# Substitutions in a nanobody against ANT(9)

The target is the bacterial aminoglycoside nucleotidyltransferase ANT(9).

Target sequence: MGPKATEVIEPVPMTDIRKAIKESLPGLIASINGDERNVILTLARMWLTASTGEIRSKDLAAEWAIPQLPDEHATLLNKAREAYLGECVDKWEGMESEVAELVNHMKKSIESSLNIQLPFRIV

Starting nanobody, numbered sequentially along the chain: EVQLVESGGGLVQPGGSLTLSCAASGFDAYKNDAAWYRQAPGKKRELVAFILDNWMIFYMDSVKGRFTISRDNAKNSVYLQMNSLRAEDTAVYYCAARLEGRRLQSWGQGTLVTVSS

The two are predicted to dock like this:
């Protein structure tokens, strides 16, 4: 008898996910040069998960984040999304300042979301 | 058809090592998140480790430092390297993957790891 039908598995505990986000964030940001698309999209995934408890693909996380950003940041995040989907060129030369600003914005948003989800630890 | 097939289990002495493999077919594993979980006889299933985007990796506390989850996108496979095995690690180990927009799911029968003197 072959493998049984697909089983739905209990979600990963949110406390473990939040810990991984907190611990991974500095190293992820430090790796931005030469990996801009992936770092930007991973930050969007972290932001979505910290804010909503959901885990979504890179493109869906970007779609969730874009409406919440100022136009300049939204444009750059959408560039990362389109590059992931193969719809535009994955090149970032000359955009280092804009990328750094977007990264810092998402970092602060992630950190804020982690604190809201754990209010008793902030006191 | 989506499949995940576990292998690499066996009988090993305490302190020993095993590498579990999970071969994926019918989907692109590098676009999906993956996890290992285990179930000992008479116990509830528990998460052992998971990996998201190679950047977010967790381990349950009792295996941290001993187990390493990894994946090889060219082979469409996920691995669990288990070192310094203990009797409490005895279980059937299952791998799971997240298809886009879905919860973690498993399809295999698992692979038995027995740690005994």
């Amino acid at each position: 008898m072959g493998p049984k039908a697909t089983e739905v598995i209990e979600p990963v505990p949110m406390t473990d996910i939040r810990k991984a986000i907190k611990e991974s964030l500095p190293g992820l940001i430090a790796s931005i040069n030469g990996d801009e698309r992936n770092v930007i999209l991973t930050l969007a995934r972290m932001w979505l998960t910290a804010s909503t408890g959901e885990i979504r693909s890179k493109d869906l996380a970007a779609e969730w984040a874009i409406p919440q950003l100022p136009d300049e940041h939204a444009t750059l995040l959408n560039k990362a999304r389109e590059a992931y989907l193969g719809e535009c060129v994955d090149k970032w030369e000359g955009m280092e300042s804009e990328v750094a600003e977007l990264v810092n914005h998402m970092k602060k948003s992630i950190e804020s979301s982690l604190n809201i989800q754990l209010p008793f630890r902030i006191v | 058809e989506v499949q995940l097939v576990e292998s690499g289990g066996g009988l090993v002495q305490p302190g020993g090592s095993l590498t579990l493999s999970c071969a994926a077919s019918g989907f692109d594993a590098y676009k999906n998140d993956a996890a290992w979980y285990r179930q000992a006889p008479g116990k509830k299933r528990e998460l052992v480790a998971f990996i998201l985007d190679n950047w977010m990796i967790f381990y349950m506390d009792s295996v941290k430092g001993r187990f390493t989850i990894s994946r090889d996108n060219a082979k469409n496979s996920v691995y669990l390297q288990m070192n310094s095995l203990r009797a409490e690690d005895t279980a059937v180990y299952y791998c799971a993957a997240r298809l886009e927009g879905r919860r973690l799911q498993s399809w295999g029968q698992g692979t038995l790891v027995t740690v005994s003197s």

The structures and binding outcomes that follow are all computed predictions, not measurements.

## CDR1 and CDR3

The first mutant has glutamate in place of Asp33 in CDR1 and tyrosine in place of Ser106 in CDR3, and it comes out about level with the starting design. Asp33 forms a salt bridge with the target's Arg45, and Ser106 shares a backbone hydrogen bond with the target's Glu7. Neither replacement keeps a stable contact, which suggests that these polar links contribute little. The starting design remains the incumbent, the best so far and the parent of the next mutant.

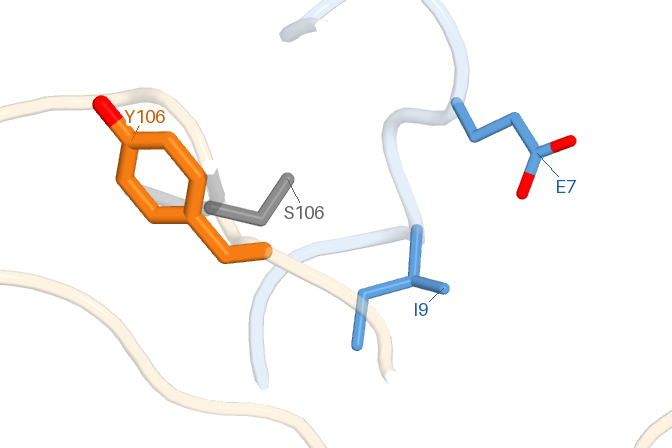
Tyrosine in place of Ser106, with the old side chain gray, the new one orange and the target's Glu7 and Ile9 blue. Only one of the repeated predictions is pictured each time, with dashes for its possible hydrogen bonds; the text counts only contacts that most of the models share.

Lysine in place of Arg102, in CDR3, leaves the prediction essentially unchanged. The arginine has no lasting partner on the target, and the lysine only grazes the target's Val123. Exchanging one positive side chain for another at such a peripheral position plausibly matters little, and the incumbent stays.

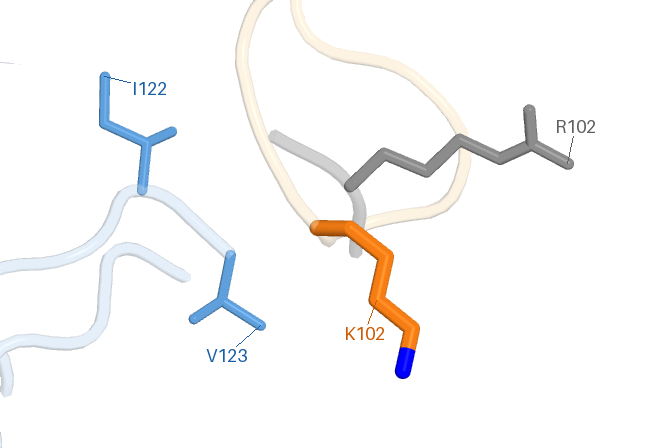
Lysine in place of Arg102, shown with the target's Ile122 and Val123.

Phenylalanine in place of Arg98 in CDR3, together with lysine in place of Arg102, is favored by the calculation. Arg98 rests against the target's Ile55, whereas Phe98 reaches both Ile55 and Val12, and Lys102 just brushes Ile55. The nanobody also shifts, bringing its Phe50, Trp55 and Glu100 against the target's Ala20, Thr42 and Leu60, respectively. Since the lysine alone is neutral, the gain probably comes from the aromatic ring, which suits aliphatic neighbors better than a charged group does. Both substitutions enter the new incumbent.

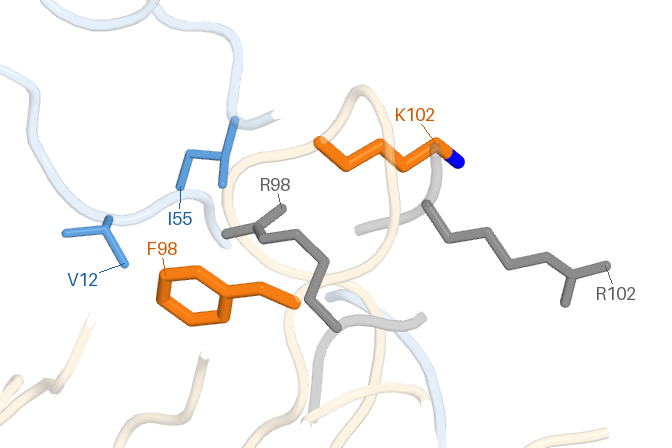
Phenylalanine in place of Arg98 and lysine in place of Arg102, with the target's Val12 and Ile55.

## CDR2 and its neighboring loops

With serine in place of Asp53 and glycine in place of Trp55, both in CDR2, the mutant comes out far behind in the prediction. In the incumbent, Asp53 pairs its charge with the target's Arg45 and Lys58. Trp55 makes a backbone hydrogen bond to the target's Ser24 and lies across its Gly27, Leu28, Ser31 and Thr42. The mutant cannot be placed reliably on the target, and this pair of changes does not separate the loss of the charge from the loss of the ring.

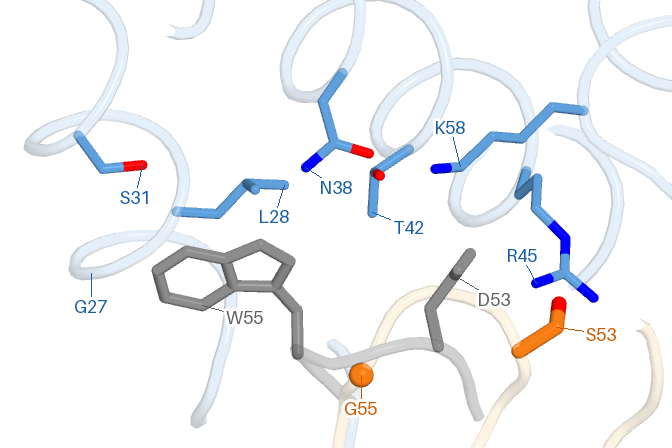
Serine in place of Asp53 and glycine in place of Trp55, laid onto the incumbent's pose beside target residues including Gly27, Leu28, Arg45 and Lys58.

On its own, glycine in place of Trp55 is strongly disfavored by the calculation. Again no dependable binding arrangement emerges, even with Asp53 present. Small helix residues such as the target's Gly27 and Ser31 leave room for a broad ring to lie close. Glycine probably leaves that surface uncovered and may also loosen the loop.

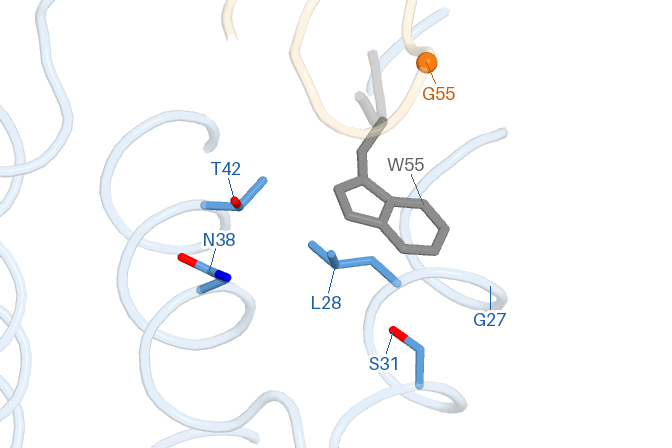
Glycine in place of Trp55, with the target's Gly27, Leu28, Ser31, Asn38 and Thr42.

The mutant with asparagine in place of Asp33 and isoleucine in place of Arg103, in CDR3, falls behind the incumbent in the prediction. Asparagine removes the charge that pairs with the target's Arg45. Arg103 lies along the target's Pro11, Val12 and Ile55 and hydrogen bonds to the backbone of its Val12 and Gly53, bonds that an isoleucine side chain cannot make. The mutant's placement is uncertain, and either substitution could be responsible.

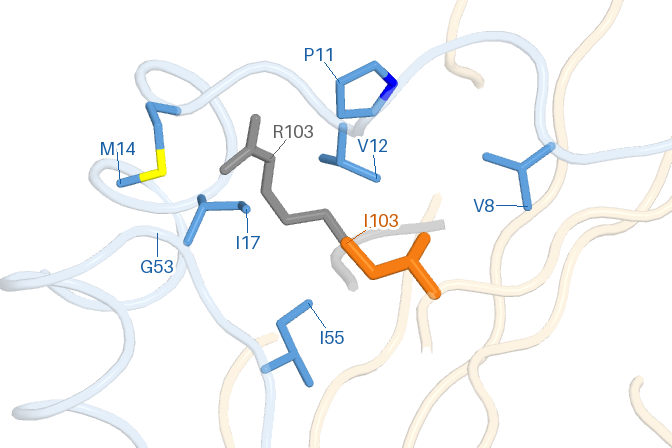
Isoleucine in place of Arg103, laid onto the incumbent's pose near the target's Pro11, Val12, Gly53 and Ile55.

Combining glycine in place of Trp55 with arginine in place of Phe98 is disfavored by the calculation. The mutant gives up the ring on the target's helix and the ring against its Val12 and Ile55, and it has no well-defined pose. The contacts do not explain why the setback is smaller than with the glycine alone.

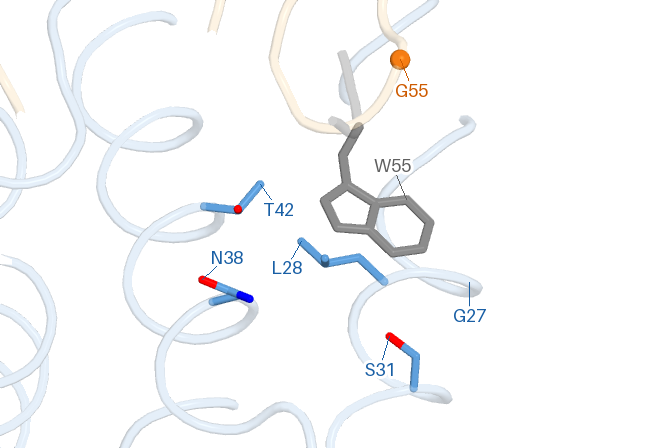
Glycine in place of Trp55 in the double mutant, near the target's Gly27, Leu28, Ser31 and Thr42.

Valine in place of Phe50 and histidine in place of Asp53, both in CDR2, put the mutant far behind in the prediction. Phe50 spans the target's Val12, Asp16, Ile17 and Ala20, a patch that valine is probably too short to cover. Histidine lacks the negative charge that complements the target's Arg45 and Lys58. With no trustworthy pose and both changes made together, the cost cannot be divided between them.

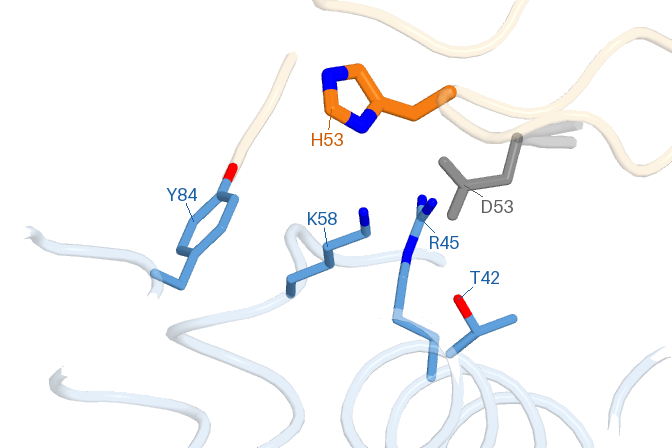
Histidine in place of Asp53, with the target's Thr42, Arg45, Lys58 and Tyr84.

## The surface around the target's Val12 and Ala20

Leucine in place of Asp33 comes out ahead in the prediction. The salt bridge to the target's Arg45 gives way to nonpolar contact with its Val12 and Ile17. As the pose adjusts, Phe98 gains the target's Pro11 and leaves its Ile55, while Asp53 and Trp55 lose touch with its Lys58 and Thr42, respectively. Covering hydrophobic surface seems to be worth more here than pairing charges, consistent with the first mutant losing the same bridge at no evident cost. Leu33 is carried forward.

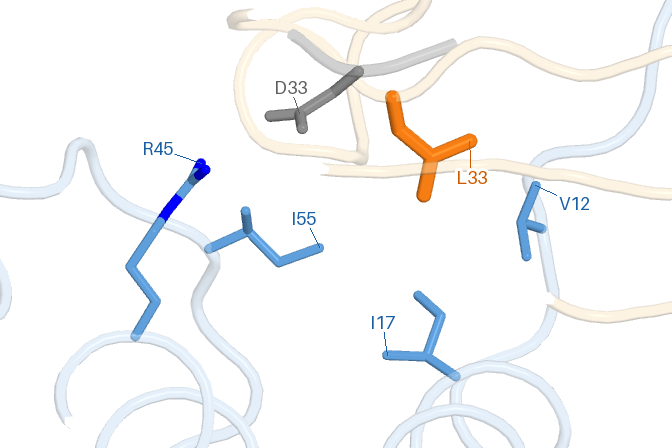
Leucine in place of Asp33, among the target's Val12, Ile17, Arg45 and Ile55.

The calculation disfavors methionine in place of Ala96, at the base of CDR3. Alanine scarcely reaches the target's Ile9, while methionine presses against its Pro11. The nanobody's framework residues Tyr37 and Arg45 both lose contact with Ile9, and the Tyr37 hydrogen bond moves along the target's backbone from Glu10 to Pro11. Despite some new contacts elsewhere, the longer side chain appears to disturb the fit between the framework and this target loop.

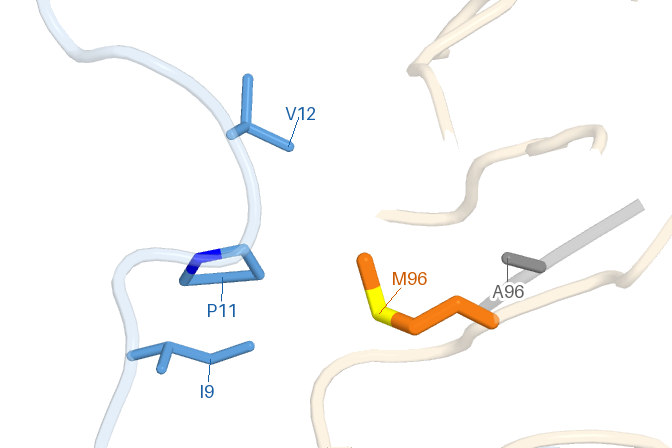
Methionine in place of Ala96, beside the target's Ile9, Pro11 and Val12.

With serine in place of Phe50 as its only change, the next mutant lands far behind in the prediction. No convincing complex is modelled. A small polar side chain cannot stand in for a ring lying over the target's Val12, Asp16, Ile17 and Ala20, so Phe50 looks like an anchor, in keeping with the earlier valine mutant.

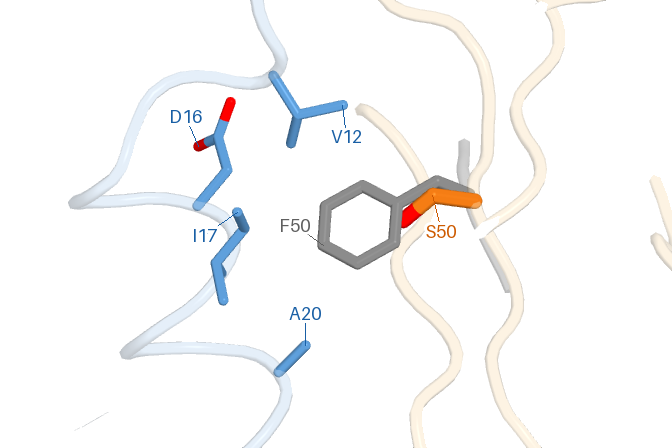
Serine in place of Phe50, with the target's Val12, Asp16, Ile17 and Ala20.

Isoleucine in place of Met56 and glycine in place of Phe58, both in CDR2, are together strongly favored by the calculation. Ile56 meets the target's Ile21 and Met46, just as methionine does. Phe58 leans on the target's Asp16 and Lys19, whereas Gly58 only skims its Ala20. Trp55 regains the target's Thr42, and the nanobody's Asp61 loses a salt bridge to Lys19.

The less flexible isoleucine may fit the nonpolar patch better, or removing a bulky ring from charged neighbors may let CDR2 settle. Neither substitution is tested alone, and both pass into the incumbent.

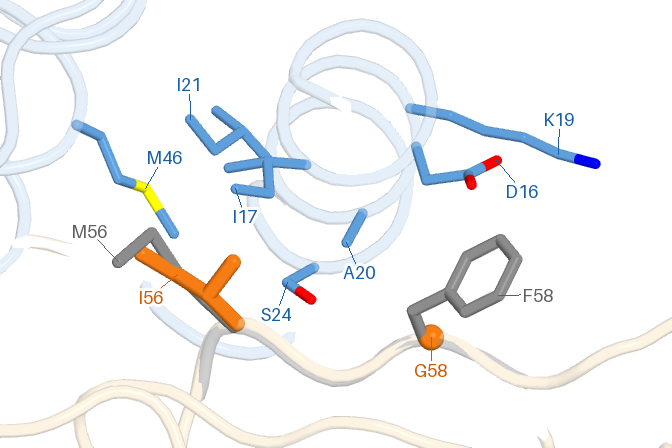
Isoleucine in place of Met56 and glycine in place of Phe58, with target residues including Asp16, Lys19, Ala20, Ile21 and Met46.

## Charged and aromatic contacts across the CDRs

A mutant carrying threonine in place of Asp53 and isoleucine in place of Glu100, in CDR3, trails the incumbent by a wide margin in the prediction. Asp53 forms a salt bridge with the target's Arg45, but threonine makes only glancing contact there. Glu100 pairs with the target's Arg56, while isoleucine simply rests on Arg56 and Ser57. Leu33, Trp55 and Phe98 also lose some packing. Taking the acidic partners away from both arginines is a likely cause, though each one's share is unknown.

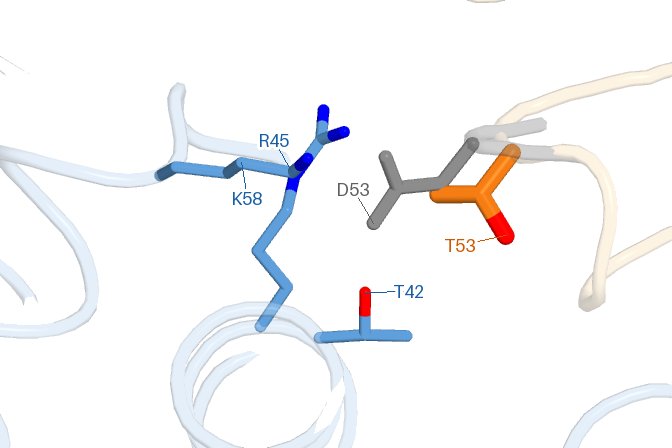
Threonine in place of Asp53, near the target's Thr42, Arg45 and Lys58.

Lysine in place of Tyr30 in CDR1, paired with tyrosine in place of Glu100, is disfavored by the calculation. Position 30 has no persistent target contact before or after. Tyr100 spreads over the target's Ile55, Arg56 and Ser57 but gives up the salt bridge, and Leu33 slips off the target's Ile17. The added packing and a restored bridge from Asp61 to the target's Lys19 apparently do not compensate, although the lysine may also contribute to the decline.

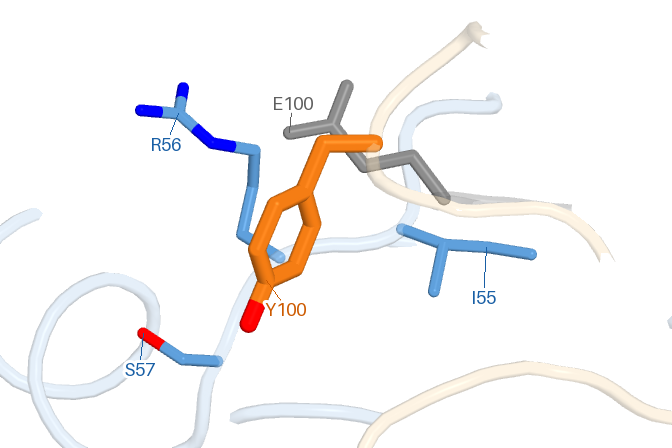
Tyrosine in place of Glu100, with the target's Ile55, Arg56 and Ser57.

Putting tryptophan in place of both Phe50 and Ile56 leaves the mutant far behind in the prediction. Of the target patch under Phe50, Trp50 retains only Val12. Trp56 leaves the target's Ile21 and Met46 for its Val12, Ile17 and Ala20, taking over much of that patch. The nanobody moves, and Leu33 and Trp55 lose the target's Ile17 and Gly27, respectively. Together, the larger rings seem too bulky for the incumbent's fit.

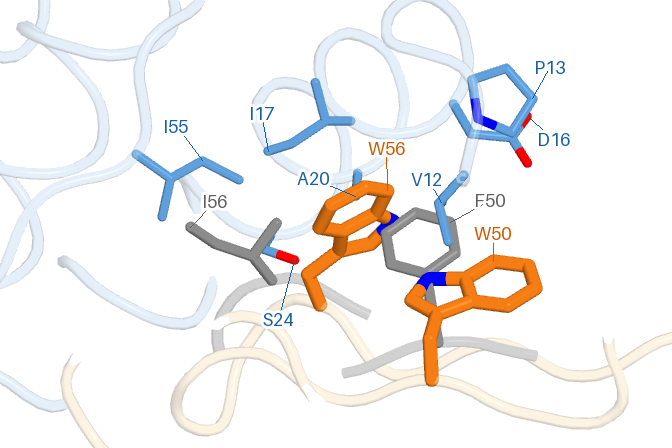
Tryptophan in place of both Phe50 and Ile56, with target residues including Val12, Asp16, Ile17 and Ala20.

The single substitution of serine in place of Glu100 is disfavored by the calculation. Serine loses the salt bridge to the target's Arg56 and makes only marginal contact with its Ile55. No other contact is lost, so this is the clearest sign that the negative charge at position 100 is useful. The isoleucine and tyrosine mutants fit that reading.

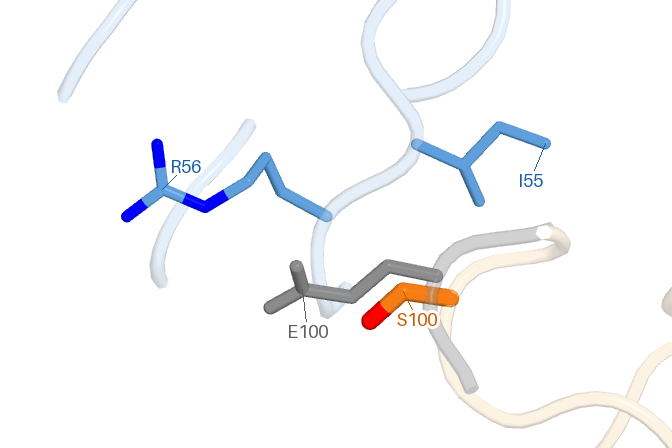
Serine in place of Glu100, beside the target's Ile55 and Arg56.

With proline in place of Tyr30 and tryptophan in place of Phe98, the mutant comes out behind in the prediction. Position 30 again has no regular partner. In the incumbent, Phe98 lies along the target's Ile9, Glu10 and Pro11, whereas tryptophan sits over Pro11 and Val12. Some contacts form elsewhere, but Leu33 loses the target's Ile17, and the nanobody's Arg45 loses Ile9. The larger ring may displace its neighbors, or proline may reshape CDR1.

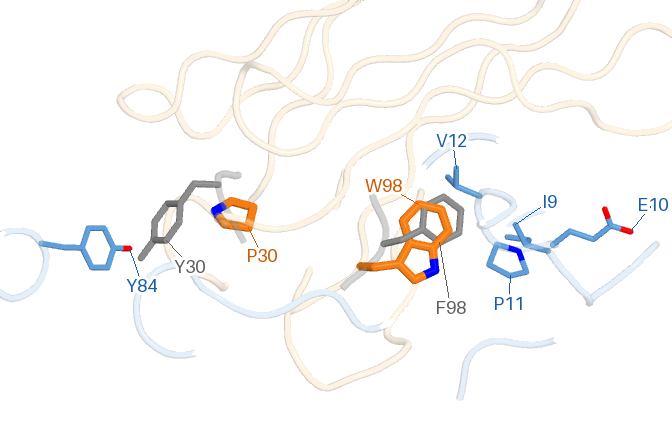
Tryptophan in place of Phe98 and proline in place of Tyr30, with the target's Ile9, Glu10, Pro11, Val12 and Tyr84.

Arginine in place of Phe98, which restores the starting residue, is disfavored by the calculation. The arginine turns to the target's Ile55 and gives up the ring's contacts from Ile9 to Pro11. Leu33 and Asp53 also lose packing against the target's Ile17 and Arg45, respectively. This isolated change supports the earlier inference that phenylalanine suits this largely nonpolar loop better.

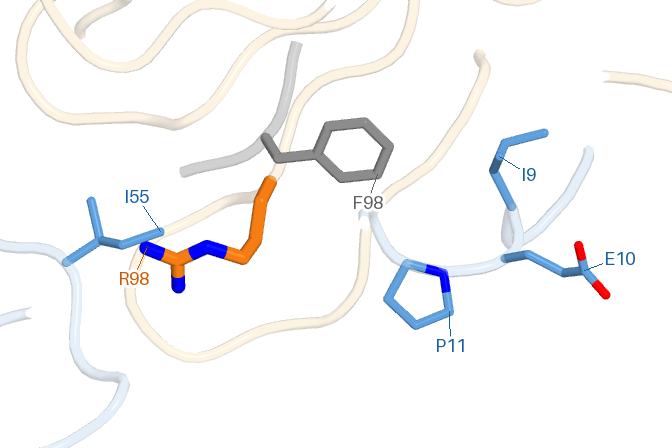
Arginine in place of Phe98, with the target's Ile9, Glu10, Pro11 and Ile55.

## The whole interface

The best design overall has leucine in place of Asp33, isoleucine in place of Met56, glycine in place of Phe58, phenylalanine in place of Arg98 and lysine in place of Arg102. It comes out far ahead of the starting nanobody in the prediction, and its interface is modelled with confidence.

Final sequence: EVQLVESGGGLVQPGGSLTLSCAASGFDAYKNLAAWYRQAPGKKRELVAFILDNWIIGYMDSVKGRFTISRDNAKNSVYLQMNSLRAEDTAVYYCAAFLEGKRLQSWGQGTLVTVSS

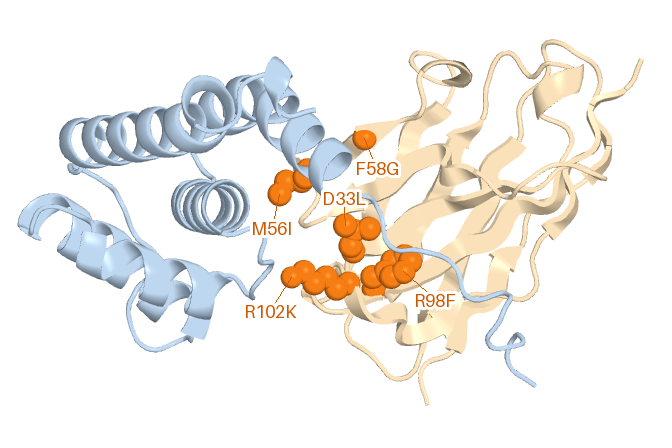
The final complex, with the target pale blue, the nanobody pale orange and the side chains that differ from the start as orange spheres.

The predictions favor a binder with a closely fitted hydrophobic center. Trp55 covers the target's helix around Gly27 and Leu28, while Phe50 and Leu33 share the patch around its Val12 and Ile17. Phe98 follows the target loop from Ile9 to Pro11, supported by the nanobody's framework residues Tyr37, Arg45 and Trp107. Isoleucine at position 56, against the target's Ile21 and Met46, is favored in combination with glycine at 58.

Beside that center, the predictions favor acids facing the target's arginines: Glu100 for Arg56 and, on evidence from double mutants only, Asp53 for Arg45. Position 33 fares better with leucine than with a salt bridge, and position 102 accepts either lysine or arginine. The changes to avoid are stripping the ring from position 50 or 55, returning to arginine at 98, neutralizing those acids, and adding bulk with methionine at 96 or tryptophans at 50 and 56 together.